# Fitting an antibody Fv to a bacterial transcriptional regulator

The site on this bacterial transcriptional regulator posed a problem of mixed chemistry. Its largely helical surface set glutamates and lysines beside leucines and alanines, so a binder had to cover nonpolar patches without leaving charged groups short of water or hydrogen-bond partners.

Target sequence: MKVTSASQLSHLLQESRKEQGLSQSNTAQKVGIRQDTVSKFENAPEGTRLDTLFKLLAALDLELEVRPRGEQASSDTEQWKEEW

Starting Fv: VH: QVQLVQSGAEVKKPGASVKVSCKASGYTFTDHGIHWVRQAPGQGLEWIGYISLSLGFSYYNQKFKNRVTMTRDTSTSTAYMELSRLRSEDTAVYYCARMAVYDSSGPTRETIWGQGTTLTVSS VL: DIQMTQSPSSLSASVGDRVTITCKASQSLSNILSHNFNWYQQKPGKAPKLLIYAASNLASGVPSRFSGSGSGTDFTLTISPVQAEDFATYYCQQHRGFRLTFGAGTKLELK

The predicted pose of the binder on its target:
Amino acid sequence: MKVTSASQLSHLLQESRKEQGLSQSNTAQKVGIRQDTVSKFENAPEGTRLDTLFKLLAALDLELEVRPRGEQASSDTEQWKEEW
Amino acid sequence: QVQLVQSGAEVKKPGASVKVSCKASGYTFTDHGIHWVRQAPGQGLEWIGYISLSLGFSYYNQKFKNRVTMTRDTSTSTAYMELSRLRSEDTAVYYCARMAVYDSSGPTRETIWGQGTTLTVSS
Amino acid sequence: DIQMTQSPSSLSASVGDRVTITCKASQSLSNILSHNFNWYQQKPGKAPKLLIYAASNLASGVPSRFSGSGSGTDFTLTISPVQAEDFATYYCQQHRGFRLTFGAGTKLELK
């Protein structure tokens, strides 16, 4: 998914958490942060430390890919993935 | 009560399209995404795709690429799956399902499935 | 693209037996935090019912004679003792990255 704001990112990660059957508490415990830190990220992500963000990505088996703005096609995305 | 209610059975000819609806009730529609799954007669379960009801993004099984479109209407709490260029092998029961086992109130420990929509594709 | 290999395709059992169904994924479904792996039961004419989520947790209302185990690529569903209502088809499922793959299914039949 293309994400262009902290709010979209927090909603995406929350949705991923729910689809994986994880509570905020379970997610926090698995990466050694407080449950209220997960809650703050999901509800008000703009103040979240980058360190916290990468812990949450690891907790959810997600990774970030940075691309030039405007570069998007599902075929091209899969071709890029294979070349990396 | 939490439920997903699907549209009725469809009979189609090869080459036509079908659009199945899935209306949610008993919970906040956009809190969970919806999966679409089908089952041909005597066969196993086959995943078609996922739609985020809050963000609107979709992931499709590559087998159905360019033939399937998933949409939603948040004003009616209804998700849709449209399958085009129908073939006889598309004859199946089509399910919508909410598969997240947690919500804002804690663990639900269950999945919610629609009753299924039977599609028959025949000449 | 994650493949799910479920075995056996069918088995016969009597009430009171212990049965084991296995599922193997082509990639790990476990990370340090989660198992993206479920078991479902399906009876004819009905939608699938969740039995086990996160490899080993019982779903709501599922009796303790069902248990799940495994991690990584290898997962097991055990039914002990088998009851009359357990004759059904069972599916494993991976759900990594919003995508699902189901195993081909295992039909448990009365001997």

All structures and changes in binding were computed, and none was checked by measurement. Numbering is sequential along each chain. Binder residues carry VH or VL, and residues without a chain label belong to the target. Each mutant was made from the template, the best design at that point.

## 1. VL F98V

VL Phe98, in CDR-L3, lay against target Leu12, Glu15, Ser16 and Glu19. The takeaway for F98V was that predicted binding deteriorated sharply. No reliable pose emerged, but valine was probably too short to cover this stretch of helix.

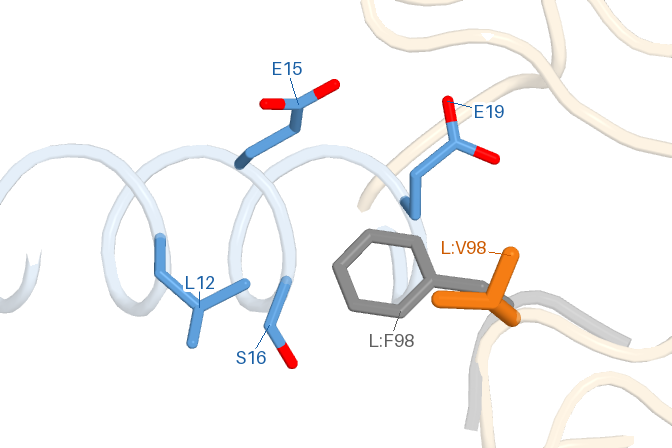
VL F98V laid onto the template's pose, with the old side chain gray, the new one orange, and target Leu12, Glu15, Ser16 and Glu19 blue. Each close-up shows one of several predicted models, with close polar atoms joined by dashes; the description keeps to bonds found in a majority of the models.

## 2. VH S52N with VL F98W

VH Ser52, in CDR-H2, hydrogen-bonded to Glu15, while VL Phe98 covered the helix from Leu12 to Glu19. Our calculations indicated that S52N with F98W strongly disfavored complex formation. The mutant could not be placed with confidence. Either larger side chain might have crowded the helix, and their effects could not be separated.

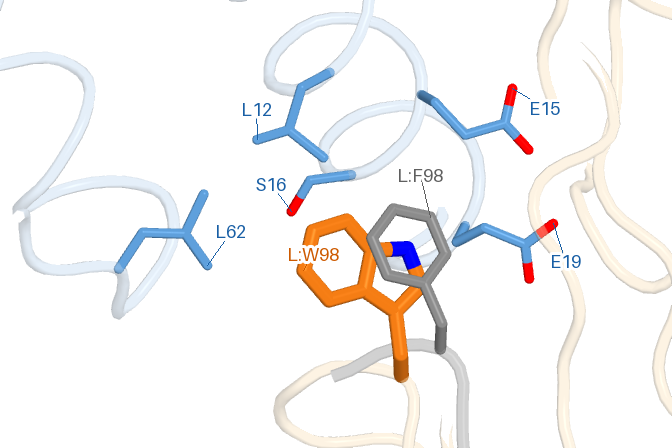
VL F98W with target Leu12, Glu15, Ser16, Glu19 and Leu62.

## 3. VH S105N

VH Ser105, in CDR-H3, had no consistent contact with the target. Where S105N was made, predicted affinity was preserved, and the template stayed unchanged. Asparagine found no partner either, which probably explained why this polar exchange mattered little.

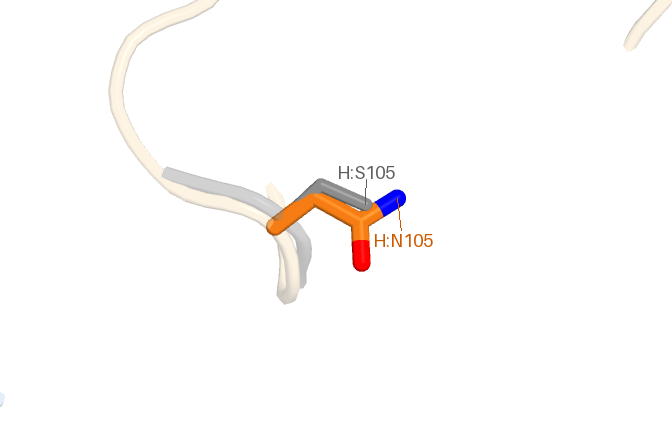
VH S105N, with no target residue near enough to draw.

## 4. VH S54L

Consider S54L, at a CDR-H2 serine that only grazed Glu15. Relative to the template, modelled affinity was neither raised nor lowered. Leucine reached His11, but that packing apparently offered little net benefit, and the mutant was not kept.

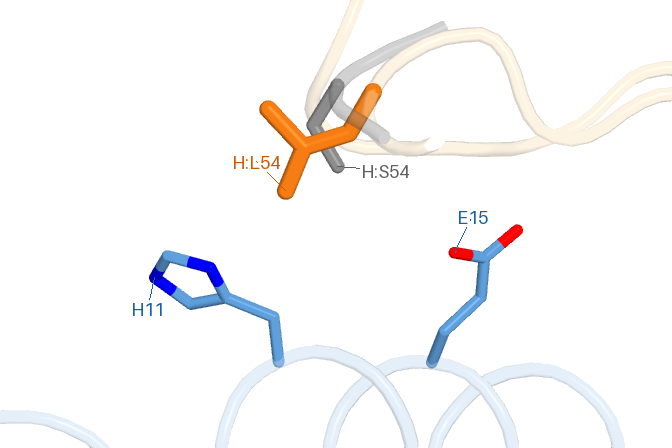
VH S54L with target His11 and Glu15.

## 5. VH S52H

This substitution replaced the hydroxyl through which VH Ser52 bonded to Glu15. The takeaway for S52H was that computed binding deteriorated. There was no trustworthy pose to inspect, although an imidazole ring may have been too bulky for the space beside the carboxylate.

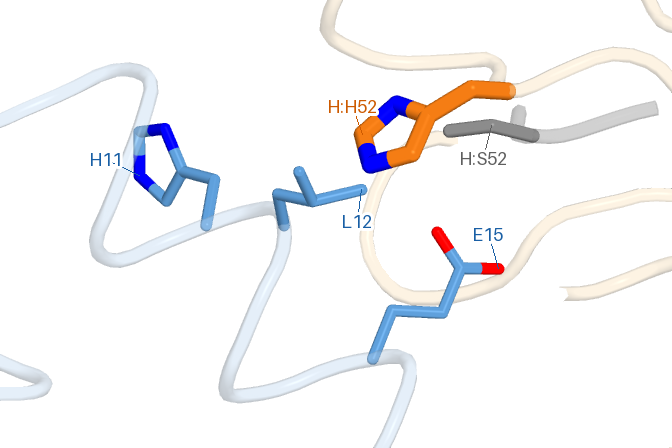
VH S52H with target His11, Leu12 and Glu15.

## 6. VH H35T

VH His35, in CDR-H1, hydrogen-bonded to Glu19. Our calculations indicated that H35T disfavored complex formation. Threonine made no lasting contact, and VH Phe57 lost its packing against Glu15. Although threonine can donate a hydrogen bond, it probably lacked the reach to serve Glu19.

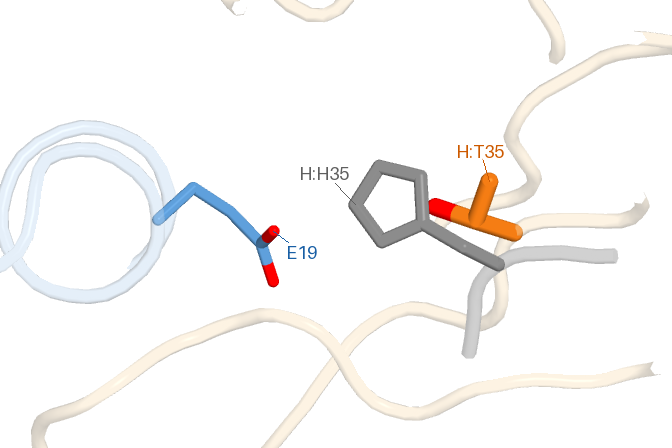
VH H35T with target Glu19.

## 7. VL L33A

VL Leu33, in CDR-L1, rested on Lys30 and Ala59. Where L33A was made, predicted affinity climbed, and the mutant became the template. Alanine kept those contacts and added Leu22, while neighboring VL Ile32 gained packing against Lys30 and Ala58. The smaller side chain seemingly let the loop settle closer to the target.

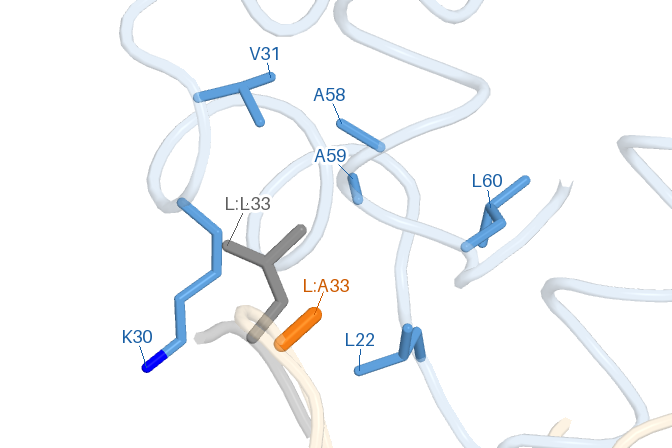
VL L33A with target Leu22, Lys30, Ala58 and Ala59.

## 8. VH Y50S with VH F57I

In CDR-H2, VH Tyr50 hydrogen-bonded to Glu15 and leaned on Glu19, while VH Phe57 covered Met1, Leu12, Glu15 and Trp80. Consider Y50S and F57I together: relative to the template, expected affinity was lowered.

Serine made no stable contact, and isoleucine retained only Met1. The pose shifted, with VL Ile32 trading Ala58 for Ala59 and VL Phe98 leaving Glu15 and Glu19 while gaining Leu62. Removing the rings probably undermined support for the helix, though neither substitution could be blamed alone.

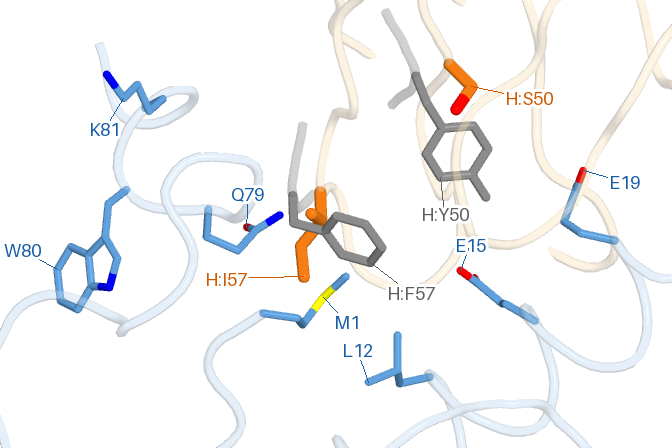
VH Y50S and F57I with target Met1, Leu12, Glu15, Glu19 and Trp80.

## 9. VH F57I with VL F98Q

VH Phe57 and VL Phe98 shared Leu12 and Glu15 among their contacts. The takeaway for F57I with F98Q was that predicted binding deteriorated. Isoleucine again touched only Met1, while glutamine packed against Ser16 and hydrogen-bonded to it. The new bond apparently could not repay the combined loss of aromatic surface.

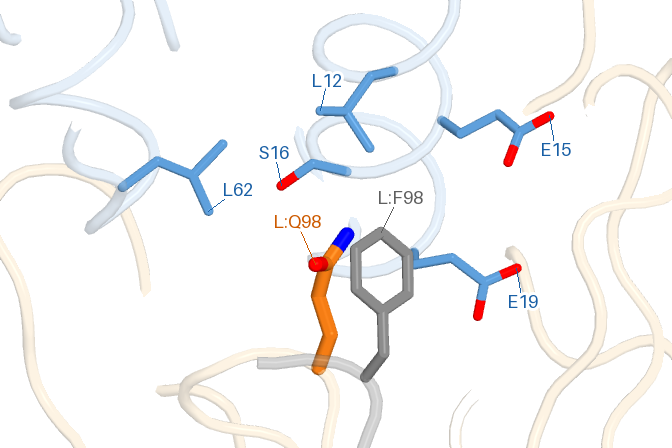
VL F98Q with target Leu12, Glu15, Ser16, Glu19 and Leu62.

## 10. VH S52F

VH Ser52 still offered its hydroxyl to Glu15. Our calculations indicated that S52F disfavored complex formation. Phenylalanine lay against Met1, Leu12 and Glu15 in a shifted pose, where the VH Gly33 backbone bonded to Glu15 and VH Leu55 reached Gln8. However, VH Phe57 lost Leu12, and VL Asn31 lost Gln20 and Asp61. Making room for the ring probably cost more than its packing returned.

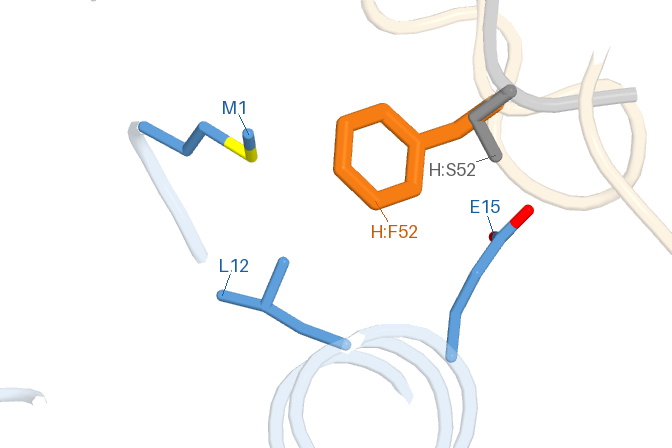
VH S52F with target Met1, Leu12 and Glu15.

## 11. VL A33I

VL Ala33 nestled against Leu22, Lys30 and Ala59. Where A33I was made, modelled affinity slipped. Isoleucine met Asn26, Gln29 and Lys30 instead, and VL Ile32 lost Lys30. Like the original leucine, this bulkier residue probably kept the loop from seating closely.

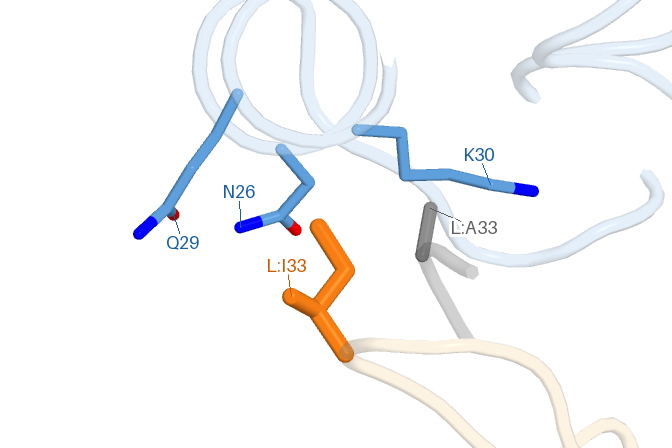
VL A33I with target Asn26, Gln29 and Lys30, with the template laid onto the new pose.

## 12. VL N31S

Consider N31S, at a CDR-L1 asparagine that hydrogen-bonded to Gln20 and rested on Asp61. Predicted affinity was neither raised nor lowered, and the template was retained.

Serine held no persistent contact, and the pose moved. VH Asp31 and VH Ala100 lost Lys18, and VH Leu55 lost Leu12. In exchange, VH Val101 met Lys18, VL His35 met Leu22, and VL His95 packed against Glu19. These gains and losses may have roughly cancelled.

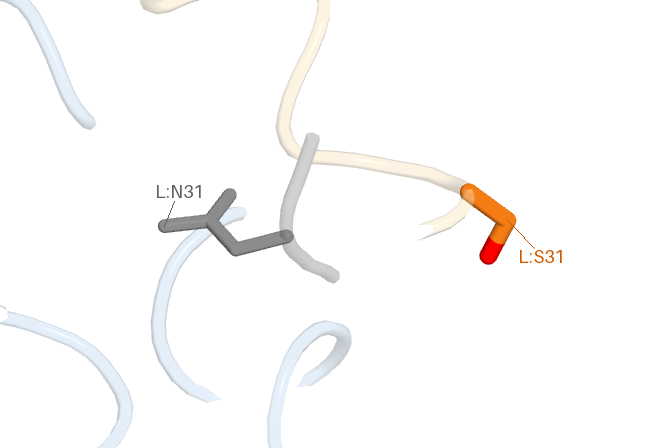
VL N31S, with the template laid onto the new pose and no target residue near enough to draw.

## 13. VL F98Y

This substitution added a hydroxyl to the ring covering Leu12, Glu15, Ser16 and Glu19. The takeaway for F98Y was that computed binding deteriorated. Tyrosine kept only Ser16 and Glu19, the pose shifted, and VH Ala100 lost Lys18. The site seemed to have little tolerance for a longer, more polar side chain.

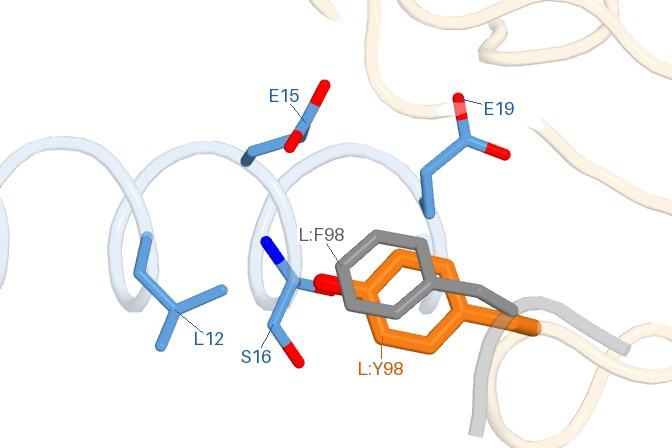
VL F98Y with target Leu12, Glu15, Ser16 and Glu19.

## 14. VH S54L with VH R109E

VH Ser54 skimmed Glu15, while VH Arg109, in CDR-H3, had no regular target partner. Our calculations indicated that S54L with R109E favored complex formation, and both entered the template.

Leucine lay against His11, and glutamate brushed Lys18. Along CDR-H3, VH Met99 gained Glu19 and VH Val101 gained Lys18 and Leu22, while VH Ala100 lost Lys18 and VH Tyr102 stopped packing against Leu22 and Ser23. The charge reversal may have eased the loop's approach to positive Lys18. S54L alone had been neutral on an earlier template, but R109E was never tried alone, so the credit stayed with the pair.

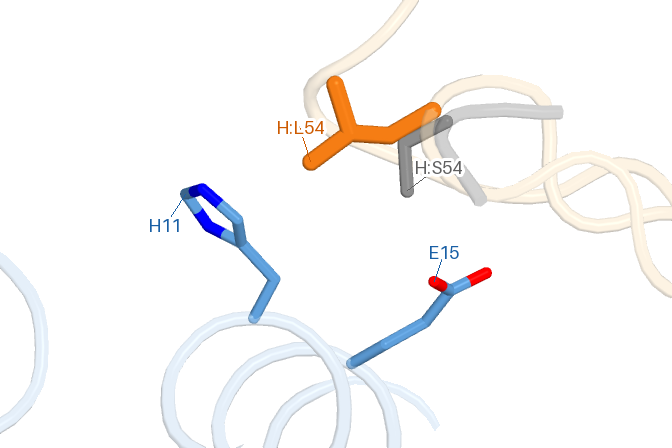
VH S54L with target His11 and Glu15.

## 15. VH Y50N

VH Tyr50 hydrogen-bonded to Glu15 and lay across both Glu15 and Glu19. Where Y50N was made, predicted affinity slipped. Asparagine scarcely reached Glu19. VH His35 gained packing against Glu19 and VH Tyr59 against Met1, but VH Leu55 lost Met1, VH Phe57 lost Glu15 and VH Met99 lost Glu19. Like serine earlier, a short polar residue probably could not replace both the ring and its far-reaching hydroxyl.

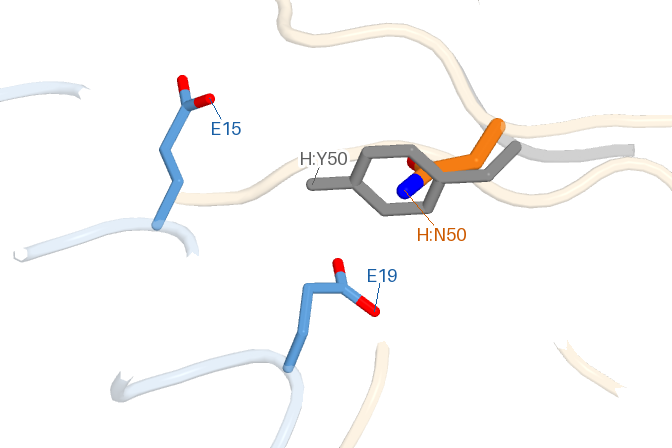
VH Y50N with target Glu15 and Glu19.

## 16. VL L100W

Consider L100W, at a CDR-L3 leucine with no sustained target contact. Relative to the template, predicted affinity was raised, and the substitution was kept. Tryptophan only brushed Glu19, so the contacts did not explain the gain.

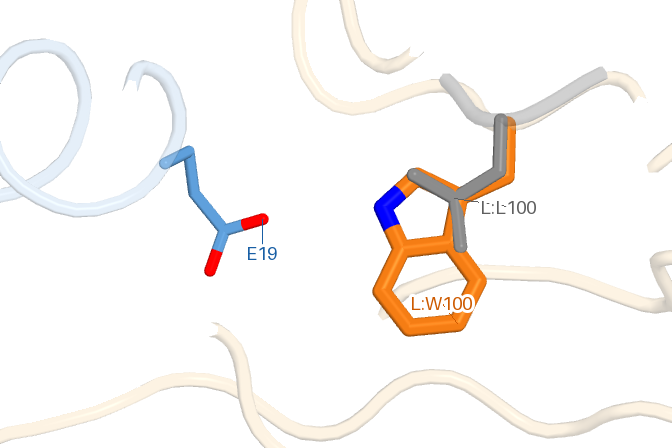
VL L100W with target Glu19.

## What the predictions favored

The best design carried VH S54L, VH R109E, VL L33A and VL L100W. Its predicted binding was far better than that of the starting Fv, with moderate confidence in the modelled interface.

Final Fv: VH: QVQLVQSGAEVKKPGASVKVSCKASGYTFTDHGIHWVRQAPGQGLEWIGYISLLLGFSYYNQKFKNRVTMTRDTSTSTAYMELSRLRSEDTAVYYCARMAVYDSSGPTEETIWGQGTTLTVSS VL: DIQMTQSPSSLSASVGDRVTITCKASQSLSNIASHNFNWYQQKPGKAPKLLIYAASNLASGVPSRFSGSGSGTDFTLTISPVQAEDFATYYCQQHRGFRWTFGAGTKLELK

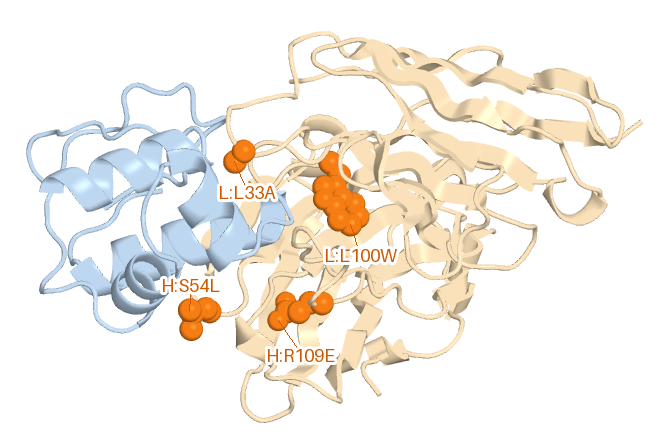
The final complex, with the target pale blue, the binder pale orange, and side chains that differ from the start as orange spheres.

The predictions favored a close fit around target Glu15 and Glu19: a long aromatic hydrogen-bond donor at VH Tyr50, a small donor at VH Ser52, a donor with enough reach at VH His35, and a plain phenyl ring at VL Phe98. VH Phe57 added aromatic cover, although it was never changed alone. Further along, VL His95 bonded to the Glu19 backbone and VL Arg96 formed a salt bridge with Asp61, but neither was varied.

Around that core, the predictions preferred a small residue at VL position 33, leucine at VH 54 together with glutamate at VH 109, and tryptophan at VL 100. They argued against enlarging VH Ser52 or VL Ala33, shortening VH His35 or VH Tyr50, and making VL Phe98 smaller or more polar.